Interviewer: The target is a beta-lactamase from a Thermotogota bacterium.

Target sequence: MRITRHVYLVGSGHFGLSHAFDSSVYVVSCDDQLVMIDTGAGCEPEKIVENIEKENLEIEKLKTVLLTHSHADHSGGAHFFSENFGCDVFVSYLESDLVGTADERLLGLDVAKKSGFYSFDYVFHPCKRVKQLSDGDVVRCGKHVFKAIHVPGHSPGSLCFLIDLPEGRALFSGDTVFYDGVVGLLNIDTCDLSSYRKSIRKLDGLDVDMLFPGHGIFPVSRGQSHIDKAIDAMKRLQIPKNFI

Starting binder: LLELAEAMKNGGYSAEEIFEYISYNIDIIEDVWDDDEIIEALEFVYDNTDDEELKEAIQSLIDYYESR

The predicted pose of the binder on its target:
């Protein structure tokens, strides 16, 4: 579905737009190409293709996939979009091997399957076209530039993507910051609260208009106020409002 | 806009939360959807609550878009 002039929500399990295991999947229409942020779980990626085509977007223009992190509900479709549309898949250098090798133990899928978050027959397919990002790296999309901001905490390689659009400044935050300053804490070894508290301060003073998180609703105005709530909670050593 | 409001309801958002979302983001919403599309979404939200104060607030916003 169209959300702003240039931003579309094309997948979400939460909203029932695609498979129930999918994170939010966004498409940004840049003049001469499409950029996808996250890919869902890869269970029914054809549904995401259908959602793109319903918006009269030319999916053949999909050249770039930006992964916020390697968790399966965000990165699990990367193989499908890379193989079928020949797009480049970008992820943090800290998590590129997870997406490239699909090691289920290192992805935490063995624990997630035992806990019932994923079915036992779920398969994560390795993505061969993985390119690495570091903090501050840029990805060009026509006249627009995505800036990667490394915000470790939810995962070691968690990235936010910042872009200036004609309708305003957008941040694709993955699972770092959600609506109303909710944060993404998990009780797993790869989620680190200390790193999260330090790194979330990188999002201070960005003047974000639109916040597009990896789950749930997204503010399309005054997005910085949602980010500021999360920063303030982490700064004060409060127990932050958590997405789980 | 109706599709988004329906999706929010399916995602467990209340009619109050959906109306607050529309009101909070109204400037961007007006850039993307026309007055008839906004009215259609607000009518959906109106029909999904029994809260009379919320219904009055929704109706006031419907009346604004119908009159301009």
């Amino acid at each position: 579905m169209r959300i702003t002039r240039h931003v579309y929500l094309v997948g979400s399990g939460h909203f029932g737009l695609s498979h129930a295991f999918d994170s939010s999947v966004y498409v940004v229409s840049c003049d001469d190409q499409l950029v996808m942020i996250d890919t869902g779980a890869g269970c029914e990626p054809e549904k995401i293709v259908e959602n793109i085509e319903k918006e009269n977007l030319e999916i053949e223009k999909l050249k770039t996939v930006l992964l916020t992190h390697s968790h399966a509900d965000h990165s699990g479709g990367a193989h499908f979009f890379s193989e079928n549309f020949g797009c480049d898949v970008f992820v943090s250098y800290l998590e590129s091997d997870l997406v490239g090798t699909a090691d289920e133990r290192l992805l935490g899928l063995d624990v997630a399957k035992k806990s019932g978050f994923y079915s036992f027959d779920y398969v994560f397919h390795p993505c061969k076209r993985v390119k690495q990002l570091s903090d501050g790296d840029v990805v060009r999309c026509g006249k627009h530039v995505f800036k990667a901001i490394h915000v470790p905490g939810h995962s070691p390689g968690s990235l936010c993507f910042l872009i200036d659009l004609p309708e305003g400044r957008a941040l694709f935050s993955g699972d770092t910051v959600f609506y109303d300053g909710v944060v993404g804490l998990l009780n797993i070894d790869t989620c680190d609260l200390s790193s999260y508290r330090k790194s979330i301060r990188k999002l201070d003073g960005l003047d974000v208009d639109m916040l597009f998180p990896g789950h749930g609703i997204f503010p399309v105005s005054r997005g910085q106020s949602h980010i500021d709530k999360a920063i303030d909670a982490m700064k004060r050593l409060q127990i932050p409002k958590n997405f789980i | 806009l109706l599709e988004l409001a329906e999706a929010m309801k399916n995602g467990g958002y209340s009619a109050e939360e959906i109306f607050e979302y529309i009101s909070y983001n109204i400037d961007i919403i007006e850039d993307v959807w026309d007055d008839d599309e906004i009215i259609e979404a607000l009518e959906f939200v109106y029909d999904n609550t029994d809260d009379e104060e919320l219904k009055e607030a929704i109706q006031s916003l419907i009346d604004y878009y119908e009159s301009r």

Designer: Every structure and outcome here is a computed prediction, untested by experiment.

Interviewer: The first round changes the binder's Y to F at position 24. What happens?

Designer: Y24, in helix 2, lies against target R222 and hydrogen-bonds to R222 and S225, while its backbone bonds to S221 and R222. Predicted binding is about the same, so the parent sequence stays. F24 keeps only the backbone bond to R222, suggesting the hydroxyl adds little.

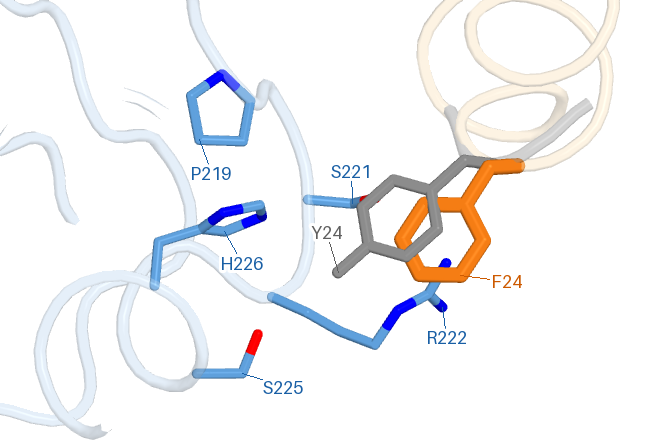
Y to F at position 24, with the old side chain gray, the new one orange, and target S221, R222 and S225 blue. These views use one predicted model apiece and draw its polar contacts as dashes; the discussion ignores those that don't recur across predictions.

Interviewer: What about I to M at position 18?

Designer: I18, also in helix 2, has no lasting contact with the target. The mutant is a better predicted binder and becomes the parent sequence. M18 makes no steady contact either, and binder Y24 and N25 each lose a hydrogen bond to target S221, so the contacts don't explain the gain.

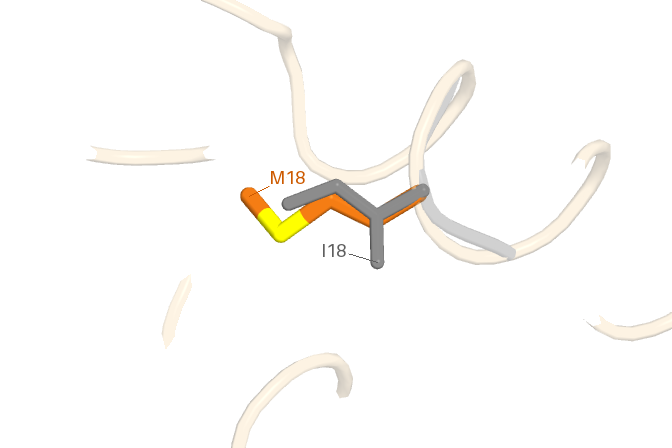
I to M at position 18, with no target residue near enough to show.

Interviewer: And E to L at position 3, together with D to N at position 31?

Designer: E3, in helix 1, rests on target M1, near the like-charged E55. D31, in helix 2, forms a salt bridge with target R5. This design is far less likely to bind, by the model, and is dropped. L3 only grazes M1, N31 hardly reaches R5, and binder I28 leaves target T4. Losing these contacts may hurt, but neither mutation can be blamed alone.

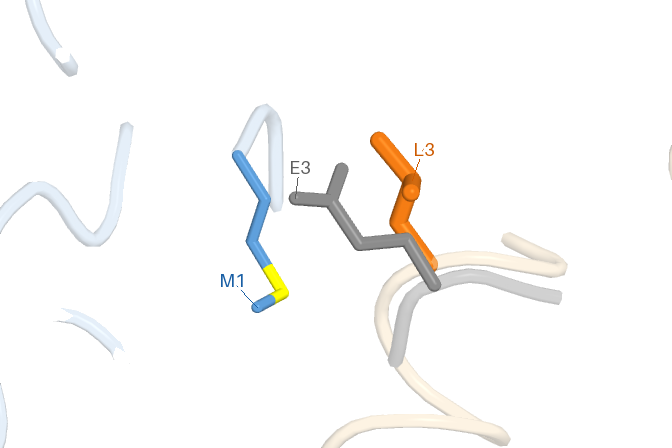
E to L at position 3, beside target M1.

Interviewer: How does Y to M at position 13 fare?

Designer: Y13, in a binder loop, nestles against target H14, F15 and I217 and hydrogen-bonds to the I217 backbone. Methionine makes a much poorer predicted binder, so Y13 stays. The model cannot place the mutant reliably, perhaps because a flexible side chain replaces neither the ring nor its hydroxyl.

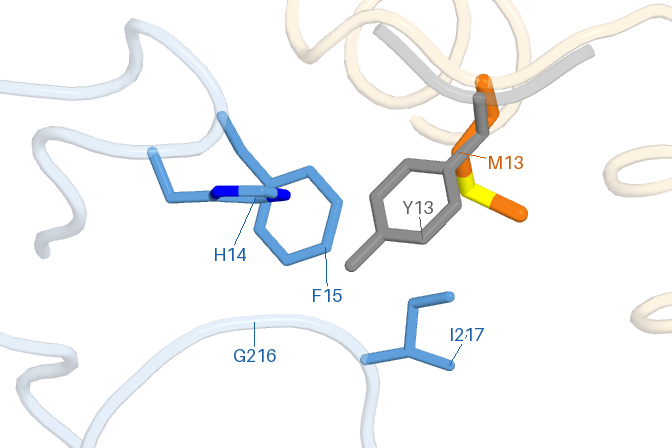
Y to M at position 13, with target H14, F15 and I217.

Interviewer: What does N to M at position 25 do?

Designer: N25, in helix 2, touches target V220 and hydrogen-bonds to the backbone of V220 and S221. The model rates binding far less likely, and we keep N25. No dependable arrangement of the complex emerges. The target's backbone probably needs a polar partner here, which asparagine's amide supplies.

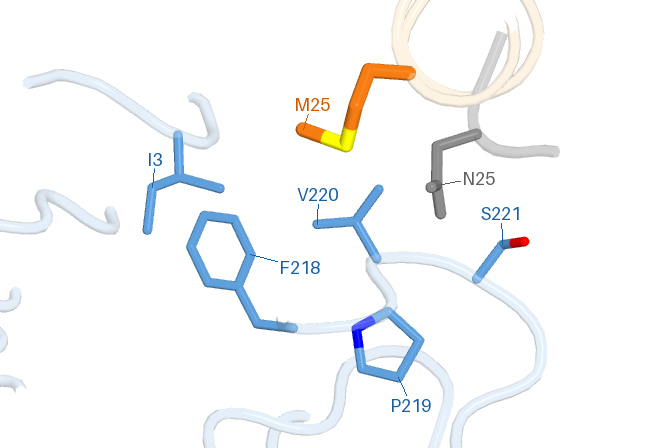
N to M at position 25, with target V220 and S221.

Interviewer: And Y to L at position 13?

Designer: This again replaces the tyrosine that meets target H14, F15 and I217. It is a poorer predicted binder and is set aside. L13 touches only I217, without the hydrogen bond, so hydrophobic bulk alone seems insufficient.

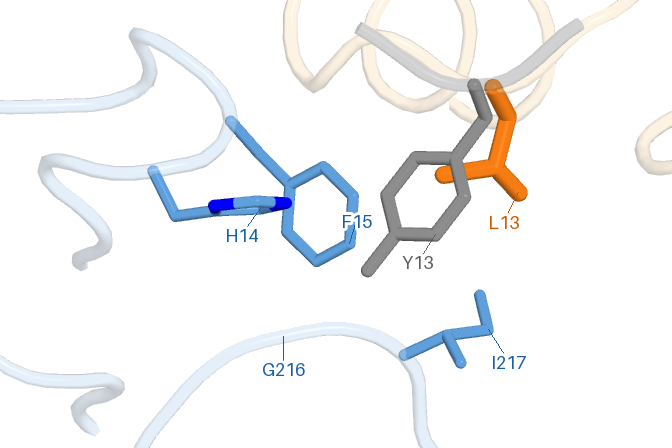
Y to L at position 13, near target H14, F15 and I217.

Interviewer: What about Y to F at position 13?

Designer: That keeps the ring but removes the hydroxyl, the likely partner of the target's I217 backbone. The design is much less likely to bind, by the model, so tyrosine remains. F13 still meets target H14 and I217. All three replacements lack the hydroxyl, which suggests it matters, though the contacts don't explain why leucine suffers least.

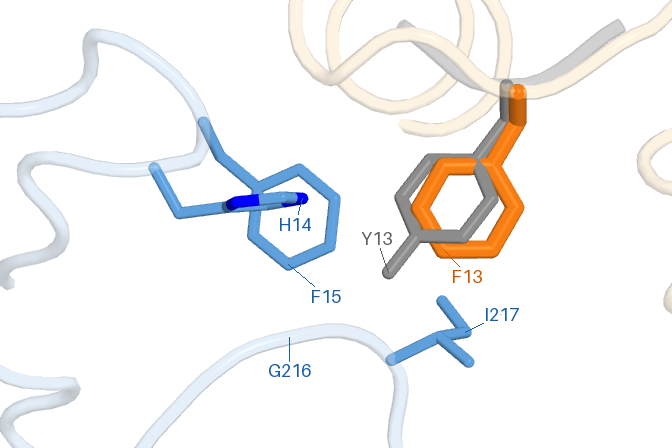
Y to F at position 13, alongside target H14, F15 and I217.

Interviewer: How about V to Q at position 32?

Designer: V32, in helix 2, sits against target R2 and T4. Glutamine gives a poorer predicted binder and isn't kept. Q32 touches target T4 and R5 and gains hydrogen bonds to R2 and R5, but binder Y21 and I28 lose their packing against target F218 and T4. The longer side chain may unsettle how the helix sits.

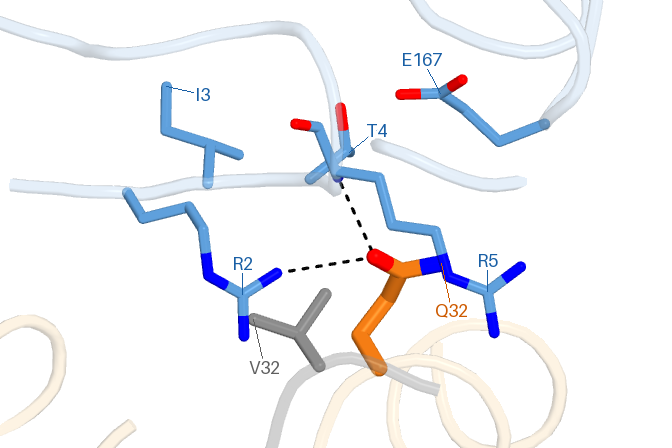
V to Q at position 32, with target R2, T4 and R5.

Interviewer: What comes of M to L at position 8?

Designer: M8, in helix 1, leans on target I217. The prediction hardly moves, and the parent sequence stands. L8 reaches target F15 as well as I217, while contacts elsewhere come and go. Either hydrophobic side chain appears to suit this nonpolar patch.

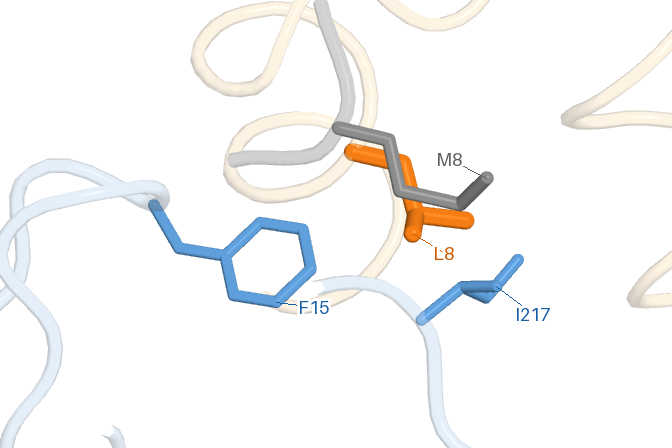
M to L at position 8, beside target F15 and I217.

Interviewer: And I to T at position 28?

Designer: I28, in helix 2, contacts target T4 and V220. By the model, the mutant is more likely to bind, and it becomes the parent sequence. T28 stays against V220 and adds hydrogen bonds to that residue's backbone and to target S221. Threonine probably fits because it offers both a methyl group for packing and a hydroxyl for polar neighbours.

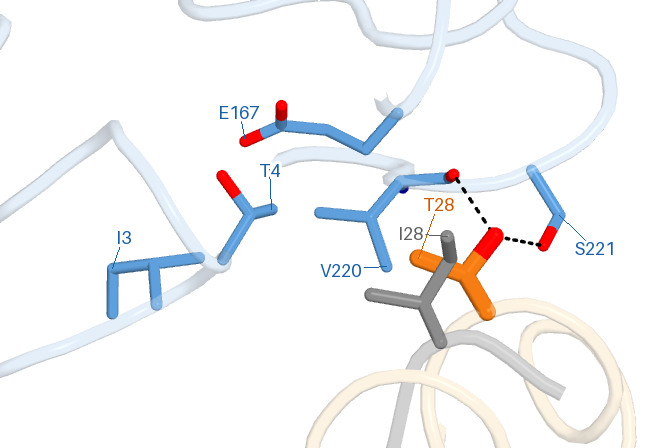
I to T at position 28, with target T4, V220 and S221.

Interviewer: What about N to Y at position 10 with Y to E at position 24?

Designer: N10, in helix 1, hydrogen-bonds to the target's F15 backbone. Y24 now lies against target R222 and H226, bonding to both and to S225. The pair makes a better predicted binder, and both mutations carry forward.

Y10 spreads over target H14, F15 and G16. E24 hydrogen-bonds to target Y179 and keeps the backbone bond to R222. Binder D27 gains a salt bridge with target R222, while binder D31 loses its bridge to R5. Broader packing or the new polar contacts could be responsible, but this round cannot separate them.

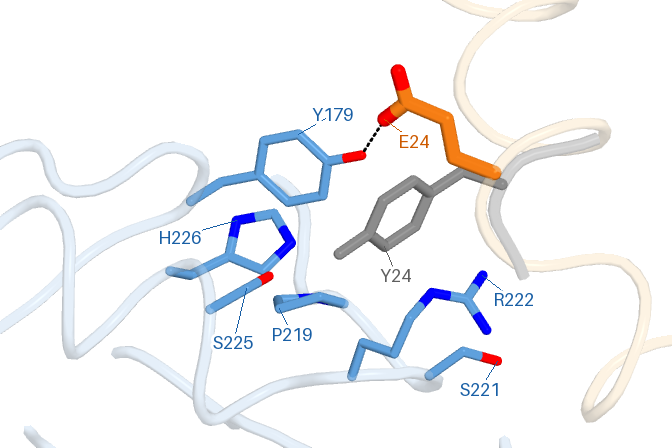
Y to E at position 24, with target Y179, R222, S225 and H226.

Interviewer: What does D to S at position 34 do?

Designer: D34 is a loop residue with no stable target contact. Binding is predicted to be about as likely, and the mutation isn't adopted. S34 finds no partner either, which may be why removing the charge matters little.

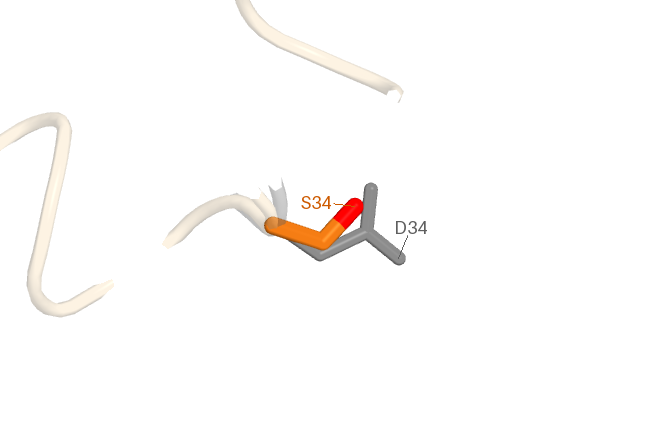
D to S at position 34, with no target residue in range.

Interviewer: And E to I at position 3 with V to E at position 32?

Designer: E3 touches target M1 near E55, while V32 rests on target T4 and bonds to R2 through its own backbone. The result is a poorer predicted binder, so neither is kept. I3 in the binder still touches M1. E32 adds a salt bridge and a hydrogen bond to target R5 but comes close to the negative E167. Repulsion might contribute, though neutral glutamine also fares poorly here, hinting that compact valine fits better. Position 3's share is unknown.

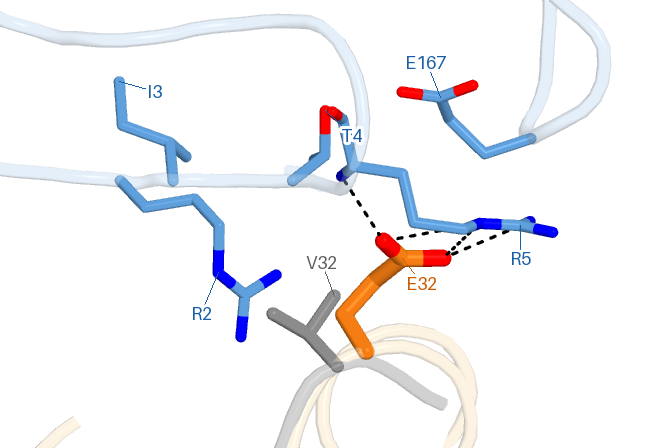
V to E at position 32, with target R2, T4, R5 and E167.

Interviewer: How does Y to E at position 64 fare?

Designer: Y64, in helix 4, has no regular partner on the target. The model sees little difference, so the parent sequence holds. E64 also stays out of contact. Binder D31 regains its salt bridge with target R5, suggesting that bridge isn't decisive.

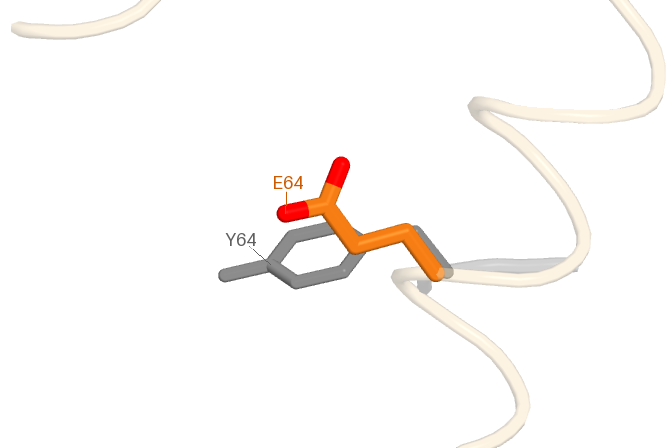
Y to E at position 64, with no target residue close by.

Interviewer: What about S to D at position 60?

Designer: S60, also in helix 4, doesn't steadily touch the target. Predicted binding is essentially level, and serine stays. D60 likewise makes no lasting contact, so its charge probably has little to act on.

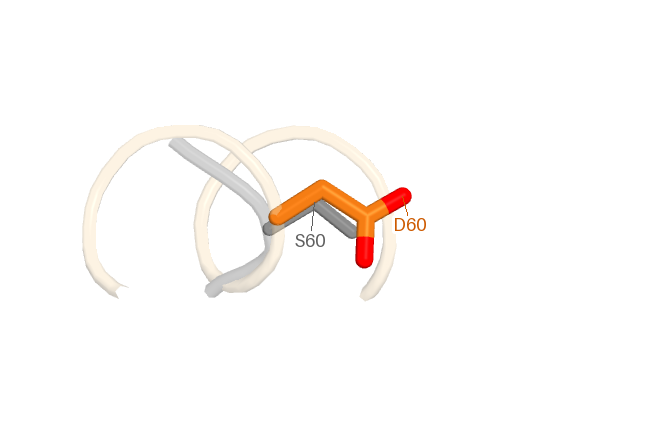
S to D at position 60, with no target residue near enough to draw.

Interviewer: And E to K at position 6, combined with D to S at position 34?

Designer: Neither E6, in helix 1, nor the loop's D34 engages the target consistently. The design is about as likely to bind, by the model, and isn't taken forward. K6 and S34 stay unengaged, so charge at these sites seems unimportant.

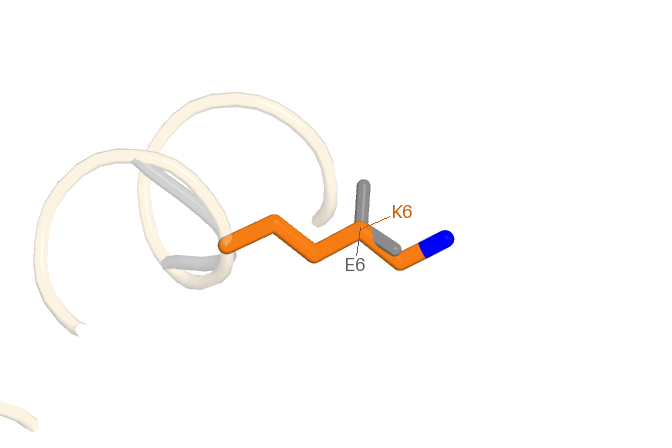
E to K at position 6, with no target residue in view.

Interviewer: What happens with N to E at position 48?

Designer: N48, in helix 3, lacks any persistent target contact. This is a comparable predicted binder, and the parent sequence is retained. E48 gains no contact, which plausibly accounts for that.

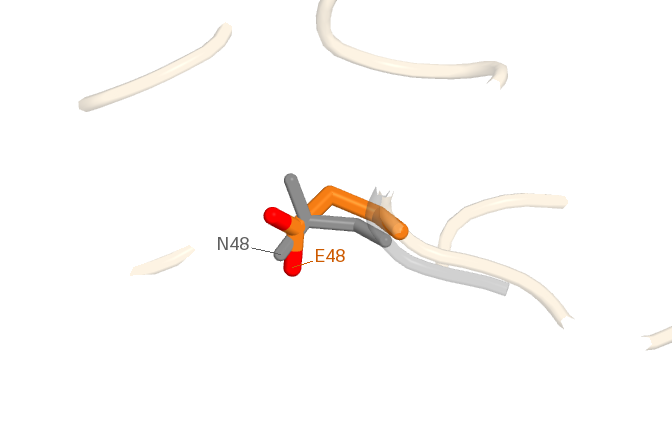
N to E at position 48, with no target residue nearby.

Interviewer: Which design comes out best overall?

Designer: The one carrying I to M at position 18, I to T at position 28, N to Y at position 10 and Y to E at position 24. It is a far better predicted binder than the start, with a confidently modelled interface.

Final binder: LLELAEAMKYGGYSAEEMFEYISENIDTIEDVWDDDEIIEALEFVYDNTDDEELKEAIQSLIDYYESR

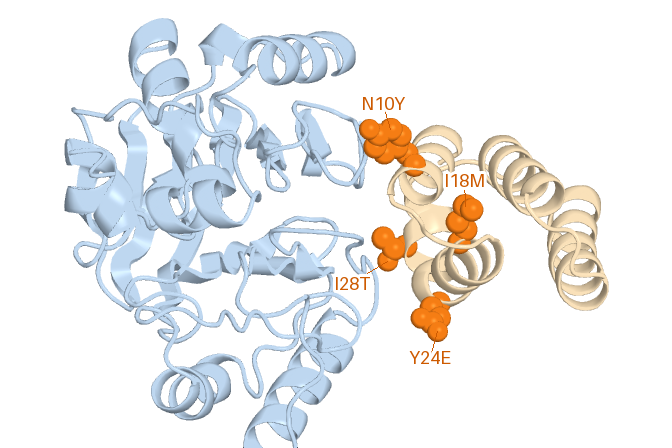
The final complex, with the target pale blue, the binder pale orange and the side chains that differ from the start as orange spheres.

Interviewer: So what does this target want from a binder?

Designer: The predictions favor aromatic and hydrophobic cover for the target loops around H14, F15 and I217. Binder position 13 wants tyrosine, apparently for both ring and hydroxyl, while position 8 accepts methionine or leucine. Binder Y21 also covers I217 and bonds to the target's F218 backbone, though no round varies it.

Along target V220 and S221, they favor small hydrogen-bonding side chains, namely the binder's N25 and T28. Binder Y10 and E24 are favored as a pair, with D27 bridging to target R222. Position 32 does best with valine, and M18 helps for reasons the contacts don't reveal.

They argue against replacing Y13, putting methionine at 25 or putting a long polar residue at 32, even when it adds contacts. Both designs with a hydrophobic residue at 3 fare worse, although each carries another mutation. Charge changes away from the interface, at 6, 34, 48, 60 and 64, make little predicted difference.